# Minibinder mutations against a Chryseobacterium DUF7674 protein

The target is a DUF7674 domain-containing protein from Chryseobacterium.

Target sequence: MNHTEAVAEIIKVIPETKEEFQESYKTKSPYMVINVFTRQIKKLIRDNDQKILLKSIRKMNQLYNKGDQALKNAIENIFIYSLDSFTFSSEPAYKKMIFDKMSLSLQNNYLHQVYKSGI

Starting binder sequence: SQEFYDRQLKKLKKLAKIAVKVLRQSKKANKKNKRAVKRVVKKYNRLKSKYEKGEPMDAKEKDALFDLANDTILKIPGFDPSLFQGLNGPDN

This is the structural model for those sequences.
């Protein structure tokens, strides 16, 4: 699955992203596509929209599992890289809900970043 | 905790360094790109200064800087995604 296919998958979960993806630079790379999706997930957390949030996390799992290496790298370097920052103010149970919805592969990447980045 | 904030600042520093490097390598970067990179560096330095002085760190300011850095980097013409390699892990 390349980033063009990922755009279609993201629109299925968050239809309003169709309008945002009309800006051509936002579909030029896997990194820009995942940047848009991550920003939408942050909005869902702020708005406490748990149903669409959990569907979005499930979609992120699918993109990571089926994605090409460039899409996997974008998910790791944008979504996982900033996960602690955008969940920092969430209550512990809400953070746990988000983390537990992530696939084992995404959870393992997160833990790898945490242990490898903590000198 | 101290380790959490140290990790967040280290991540933001890496993004700011990438923004500067992408700007320097871009042949088509415009004045908006240059101003945006300067803003990223300035906001990082401000956040780092507050942390070093023991001032309270605003969670929204920290998270907004991740957004600003990513947006700035990704808008620079000729951005090379391989520059994001090494964000993950302690290759120090």

All structures and binding changes described here come from computation rather than experiment.

## The rim near target residues 116 to 119

Trial 1 makes G89Q in a loop of the starting binder, where the glycine only grazes target K116. Predicted binding is essentially unchanged, so the starting design remains the current lead. The glutamine finds no lasting partner on the target, which probably explains why the added side chain gains nothing.

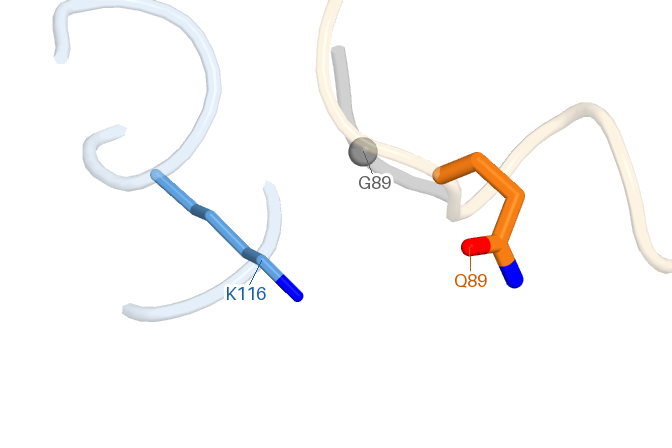
G89Q beside target K116, with the old residue in gray, the new one in orange and the target in blue. In every panel, a dashed line is a polar contact in that particular model; the text goes by what most predictions agree on, which may be fewer bonds.

Trial 2 is K10R in binder helix 1, whose lysine makes glancing contact with target S117 and I119. This is predicted to improve binding, and the variant becomes the current lead. The arginine hydrogen bonds to the backbone of target S117. Its longer reach and broad guanidinium group likely make a backbone carbonyl easier to engage.

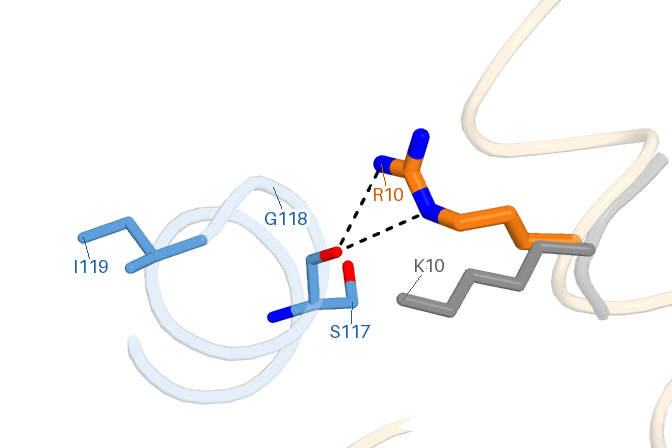
K10R with target S117, G118 and I119.

## The center, around target Y81, S85 and F88

Trial 3 pairs Y5M in helix 1 with L87I in helix 4. The tyrosine rests against target F88, and the leucine against target N77 and Y81. The pair is predicted to impair binding and is dropped. The isoleucine keeps the leucine's neighbors, but the methionine makes no stable contact, and binder K62 loses its hydrogen bond to the backbone of target S85. Lost aromatic packing or the poorer fit of a beta-branched side chain could each be responsible.

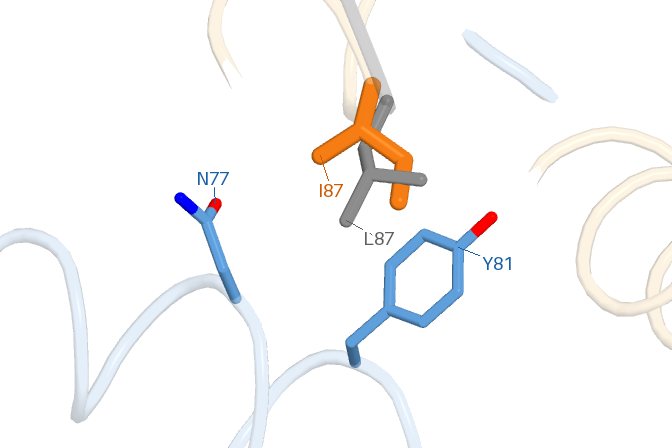
L87I with target N77 and Y81.

Trial 4, K62M in helix 3, replaces a lysine that hydrogen bonds to both the side chain and backbone of target S85. The mutation is predicted to improve binding greatly, and it joins K10R in the current lead. The methionine itself only brushes that serine, but binder F4 now reaches it, and binder D63 gains a hydrogen bond to the backbone of target F86. Plausibly the lysine's bonds do not repay the cost of partly burying its charge, and a neutral replacement lets its neighbors settle closer.

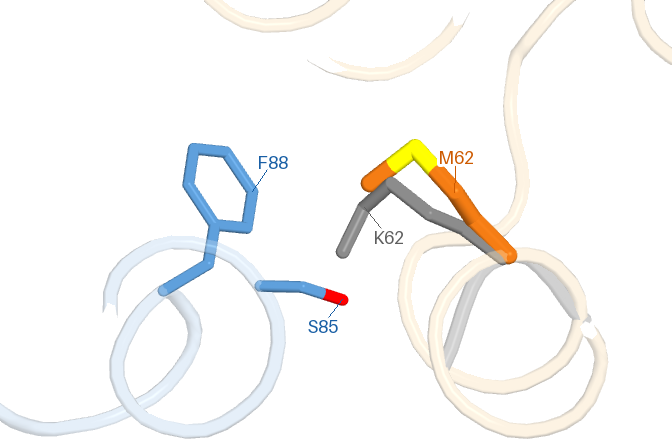
K62M with target S85 and F88.

Trial 5 combines F4N and L87F. Binder F4 lies across target D84, S85 and F88, while binder L87 meets target N77 and Y81. Together they are predicted to impair binding severely, and neither is kept. The asparagine no longer touches target S85, and the new phenylalanine has no persistent contact. Binder Q8 and K11 pick up contacts, but binder D63 loses its bond to the target F86 backbone. Both sites seem to give up useful nonpolar packing, so the cost cannot be assigned to just one.

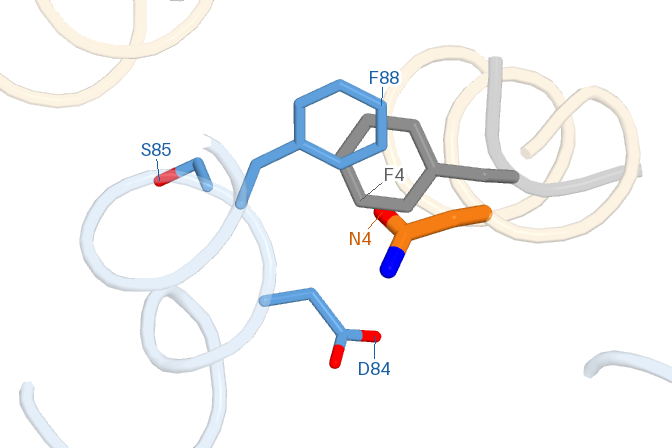
F4N with target D84, S85 and F88.

Trial 6 makes F84V in helix 4, where the ring sits against target Y31 and N77. The swap is predicted to impair binding, leaving the current lead in place. The valine still touches target Y31, and its backbone hydrogen bonds to target N77. It is probably too small to replace the ring's packing across both residues.

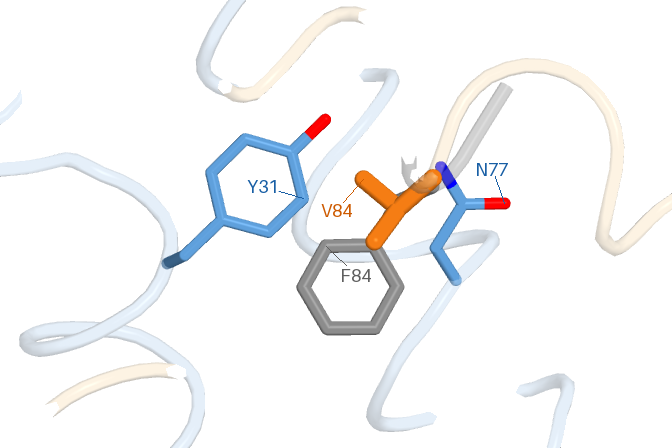
F84V with target Y31 and N77.

Trial 7 brings together R10W and N88G. In the current lead, the arginine leans on target I119 and the asparagine on target Q113. Predicted binding holds about level, and the pair is not carried forward. The tryptophan lies against target S117, the glycine backbone hydrogen bonds to target N77, N109 and Q113, and binder D6 reaches target I119. These gains may be offset by glycine's flexibility, though the contacts alone do not explain the tie.

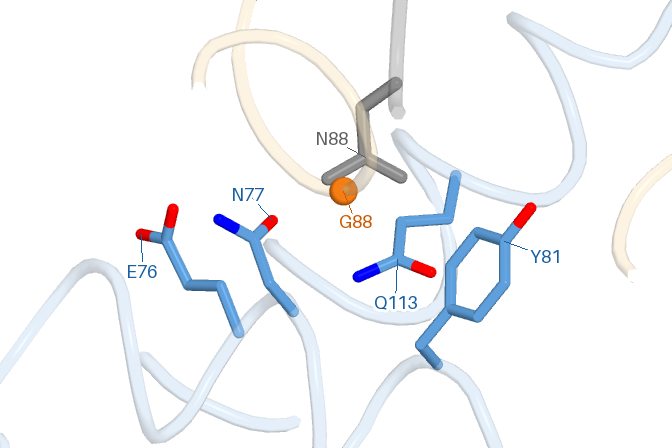
N88G with target E76, N77, Y81 and Q113, with the old binder overlaid on the new pose.

## Binder helix 3 and its neighbors

Trial 8 is F66M, at a ring that contacts target Y81, S82 and S85. No real change in binding is predicted, so the phenylalanine stays. Methionine retains target S82 and S85 but lets go of Y81, and the bond from binder D63 to the target F86 backbone disappears. A flexible hydrophobic side chain apparently fills this space well enough.

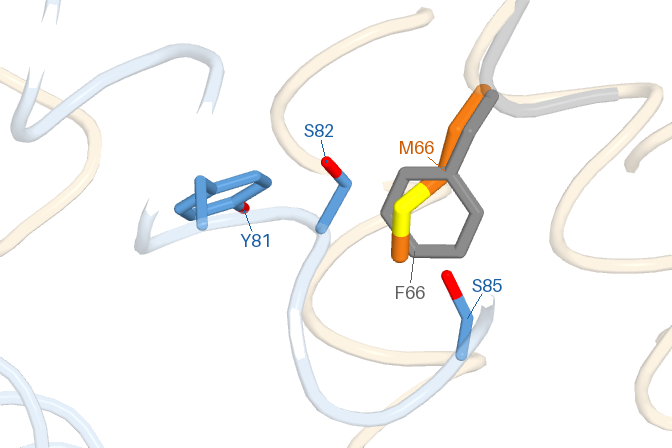
F66M with target Y81, S82 and S85.

Trial 9 combines K11V in helix 1 with L74M in helix 3. The lysine lies along target Y81 and shares hydrogen bonds with it involving the backbone of each, while the leucine nestles among target Y31, M32 and N35. This variant is predicted to impair binding sharply and is set aside. The methionine keeps the leucine's partners, whereas the valine touches target Y81 without the hydrogen bonds. Binder L15 also loses target Y81, and binder F66 loses target S85. That pattern points toward K11V, although neither mutation is tested alone.

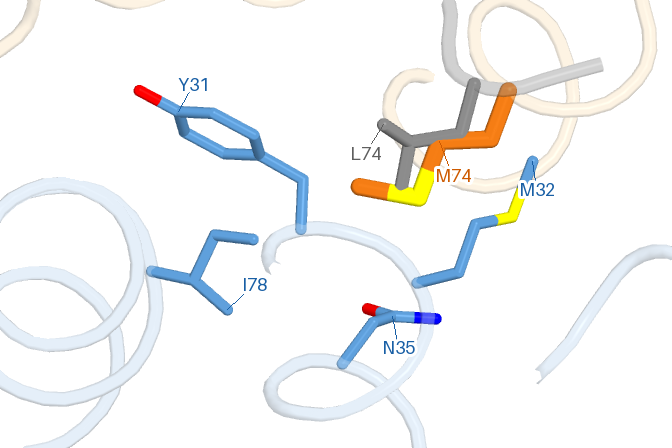
L74M with target Y31, M32, N35 and I78.

Trial 10 tries F66M alongside Q8E in helix 1. The glutamine skims target D84 and S85, and the phenylalanine covers target Y81, S82 and S85. Binding is expected to stay about the same, and the current lead stands. The glutamate hydrogen bonds to target S85 but sits close to the negative charge of target D84, so attraction and repulsion may cancel. The methionine again misses target Y81, and binder D63 loses its hydrogen bonds to target S85 and F86 at no evident net cost.

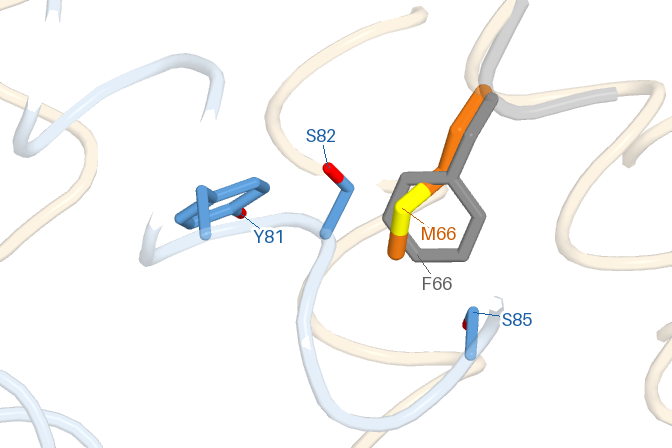
F66M, here made together with Q8E, beside target Y81, S82 and S85.

Trial 11 makes D63Q. The aspartate forms a salt bridge with target K42 and sits against target S85 and F86, hydrogen bonding to the serine and to the phenylalanine's backbone. This single mutation is predicted to impair binding heavily and is discarded. Glutamine stays against both residues but loses the salt bridge and hydrogen bonds, while binder F4 slips off target S85. The site likely prefers a short, negatively charged side chain.

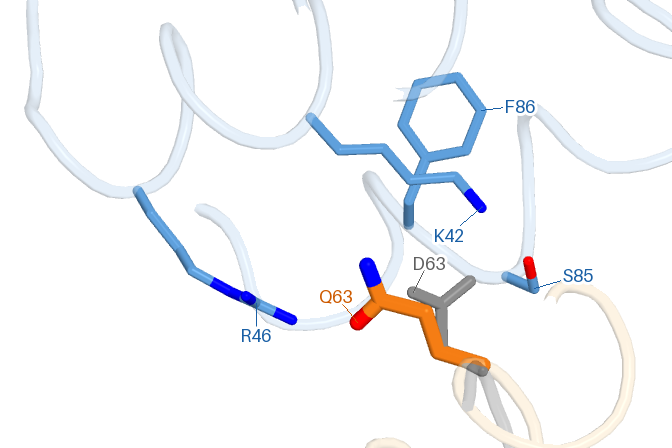
D63Q with target K42, R46, S85 and F86.

Trial 12 couples D63N, at the same salt-bridging aspartate, with N88T, at the asparagine next to target Q113. The combination is predicted to impair binding, so both are left behind. The threonine preserves the contact with target Q113. Binder N63 hydrogen bonds to target K42 and S85 but has neither the salt bridge nor the bond to the target F86 backbone. Since asparagine nearly matches aspartate in shape, the missing charge is a reasonable suspect, though N88T may contribute.

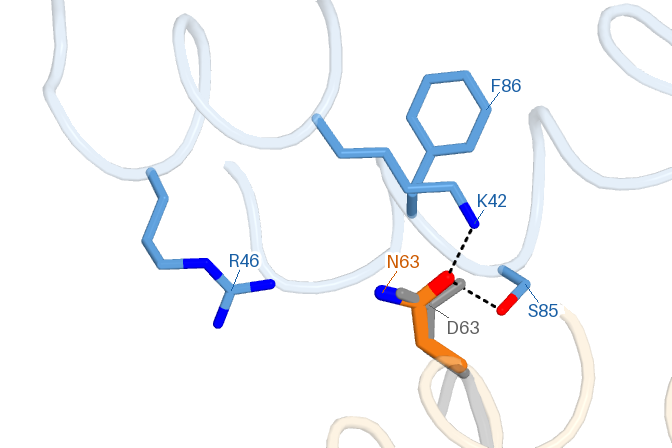
D63N with target K42, R46, S85 and F86.

Trial 13 introduces D67Y and Q85T. The aspartate forms salt bridges with target R39 and K42, while the glutamine, in helix 4, lightly contacts target N73 and N77. These mutations are predicted to impair binding and are not adopted. The tyrosine lies against target N35 and R39 without pairing charges, and the threonine remains peripheral. Binder D71 loses its bonds to target N35 and R39, and binder L74 loses target N35, suggesting that the bulky ring also disturbs its neighbors.

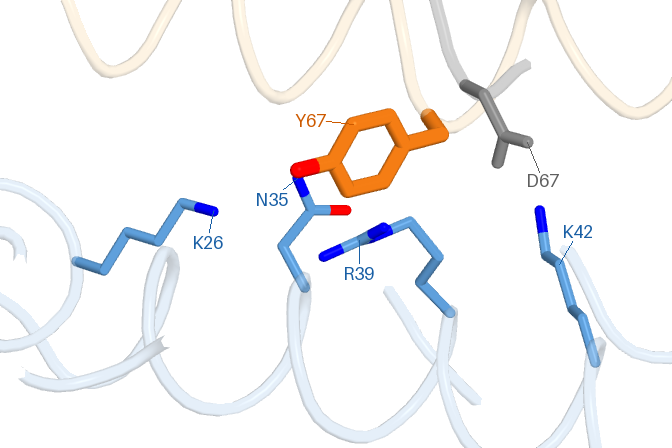
D67Y with target K26, N35, R39 and K42.

## The flanks and the patch at target K42

Trial 14 pairs R7V with L87V. The arginine forms a salt bridge with target D84 and touches target I119, and the leucine rests on target N77 and Y81. The double substitution is predicted to impair binding, and the current lead is retained. Binder V7 merely grazes target S117, while binder V87 shifts to target Q113 and bonds through its backbone to target K116. Both valines are probably too short for the original contacts, and their effects cannot be separated.

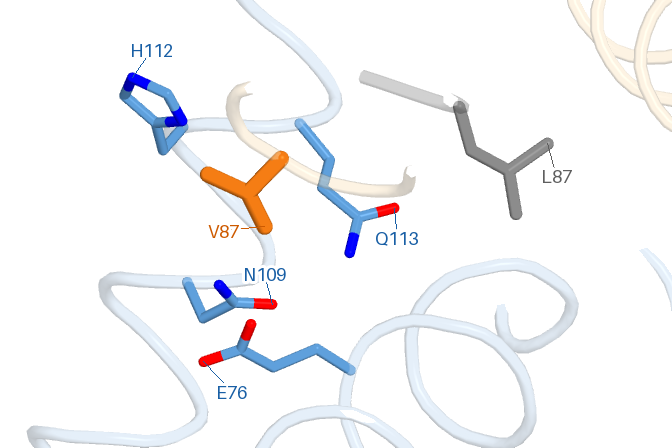
L87V with target E76, N109, H112 and Q113, with the old binder overlaid on the new pose.

Trial 15 combines K75G in helix 3 with G86I in helix 4. The lysine contacts target Y25, and the glycine has no regular target partner. The pair is predicted to improve binding, and both mutations enter the current lead. Neither new residue engages the target consistently, and binder N88 loses target Q113, so the contacts do not explain the gain. Replacing a glycine might steady helix 4, or removing a lysine might ease repulsion from the target's basic residues, but both ideas are conjecture.

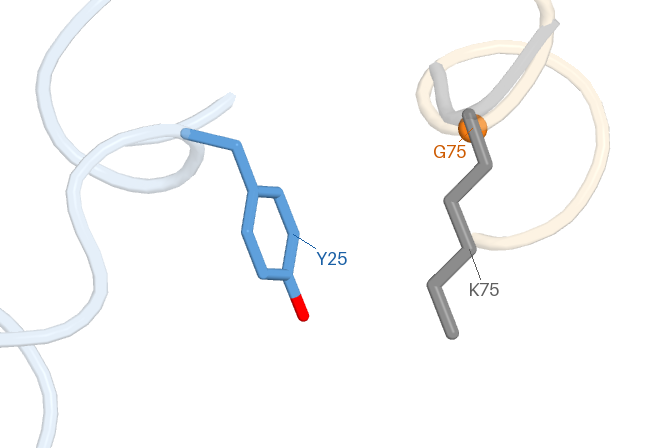
K75G beside target Y25.

Trial 16 is D63F, replacing the aspartate that links to target K42, S85 and F86. Phenylalanine here is predicted to impair binding, so the aspartate is kept. The ring lies against target S85 and F88, while binder Q8 gains a hydrogen bond to target D84 and binder F84 reaches target I78. These additions apparently cannot make up for the carboxylate, whose loss is common to every substitution tried here.

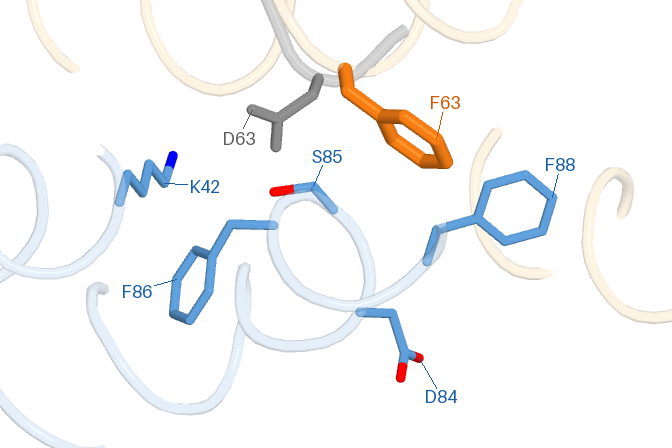
D63F with target K42, D84, S85, F86 and F88.

## The whole interface

The best design overall comes from trial 15 and carries K10R, K62M, K75G and G86I. It is predicted to bind far better than the start, and its interface is modelled with confidence.

Final binder sequence: SQEFYDRQLRKLKKLAKIAVKVLRQSKKANKKNKRAVKRVVKKYNRLKSKYEKGEPMDAKEMDALFDLANDTILGIPGFDPSLFQILNGPDN

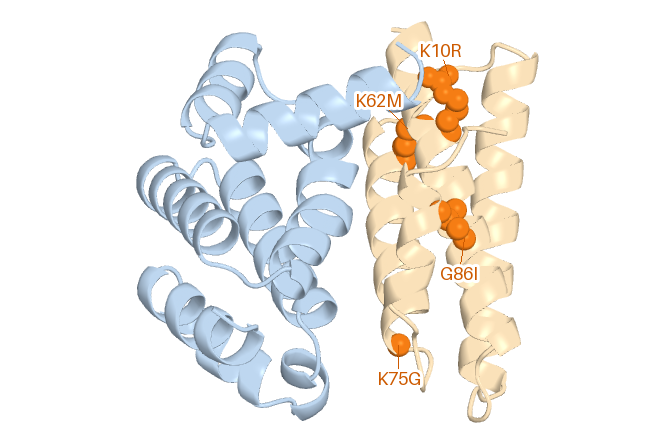
The final complex, with the target in pale blue, the binder in pale orange and side chains that differ from the start as orange spheres.

The predictions favor an acidic face on binder helix 3, with D63, D67 and D71 facing target K42 and R39. The evidence is clearest at binder position 63, where aspartate outperforms both glutamine and phenylalanine in single mutations. Next door at position 62, methionine is strongly preferred to lysine despite the hydrogen bonds it gives up.

They also favor substantial hydrophobic side chains: binder F84 against target Y31 and N77 and, judging from paired mutations, binder F4 against target F88 and binder L87 against target N77 and Y81. Binder position 66 accepts phenylalanine or methionine. In helix 1, long basic residues fare well, with R10 reaching the target S117 backbone and K11 lying along target Y81.

The changes to avoid, on these predictions, are neutralizing the helix 3 aspartates and shrinking binder F84. With less certainty, the same goes for short, beta-branched residues at binder positions 7, 11 and 87.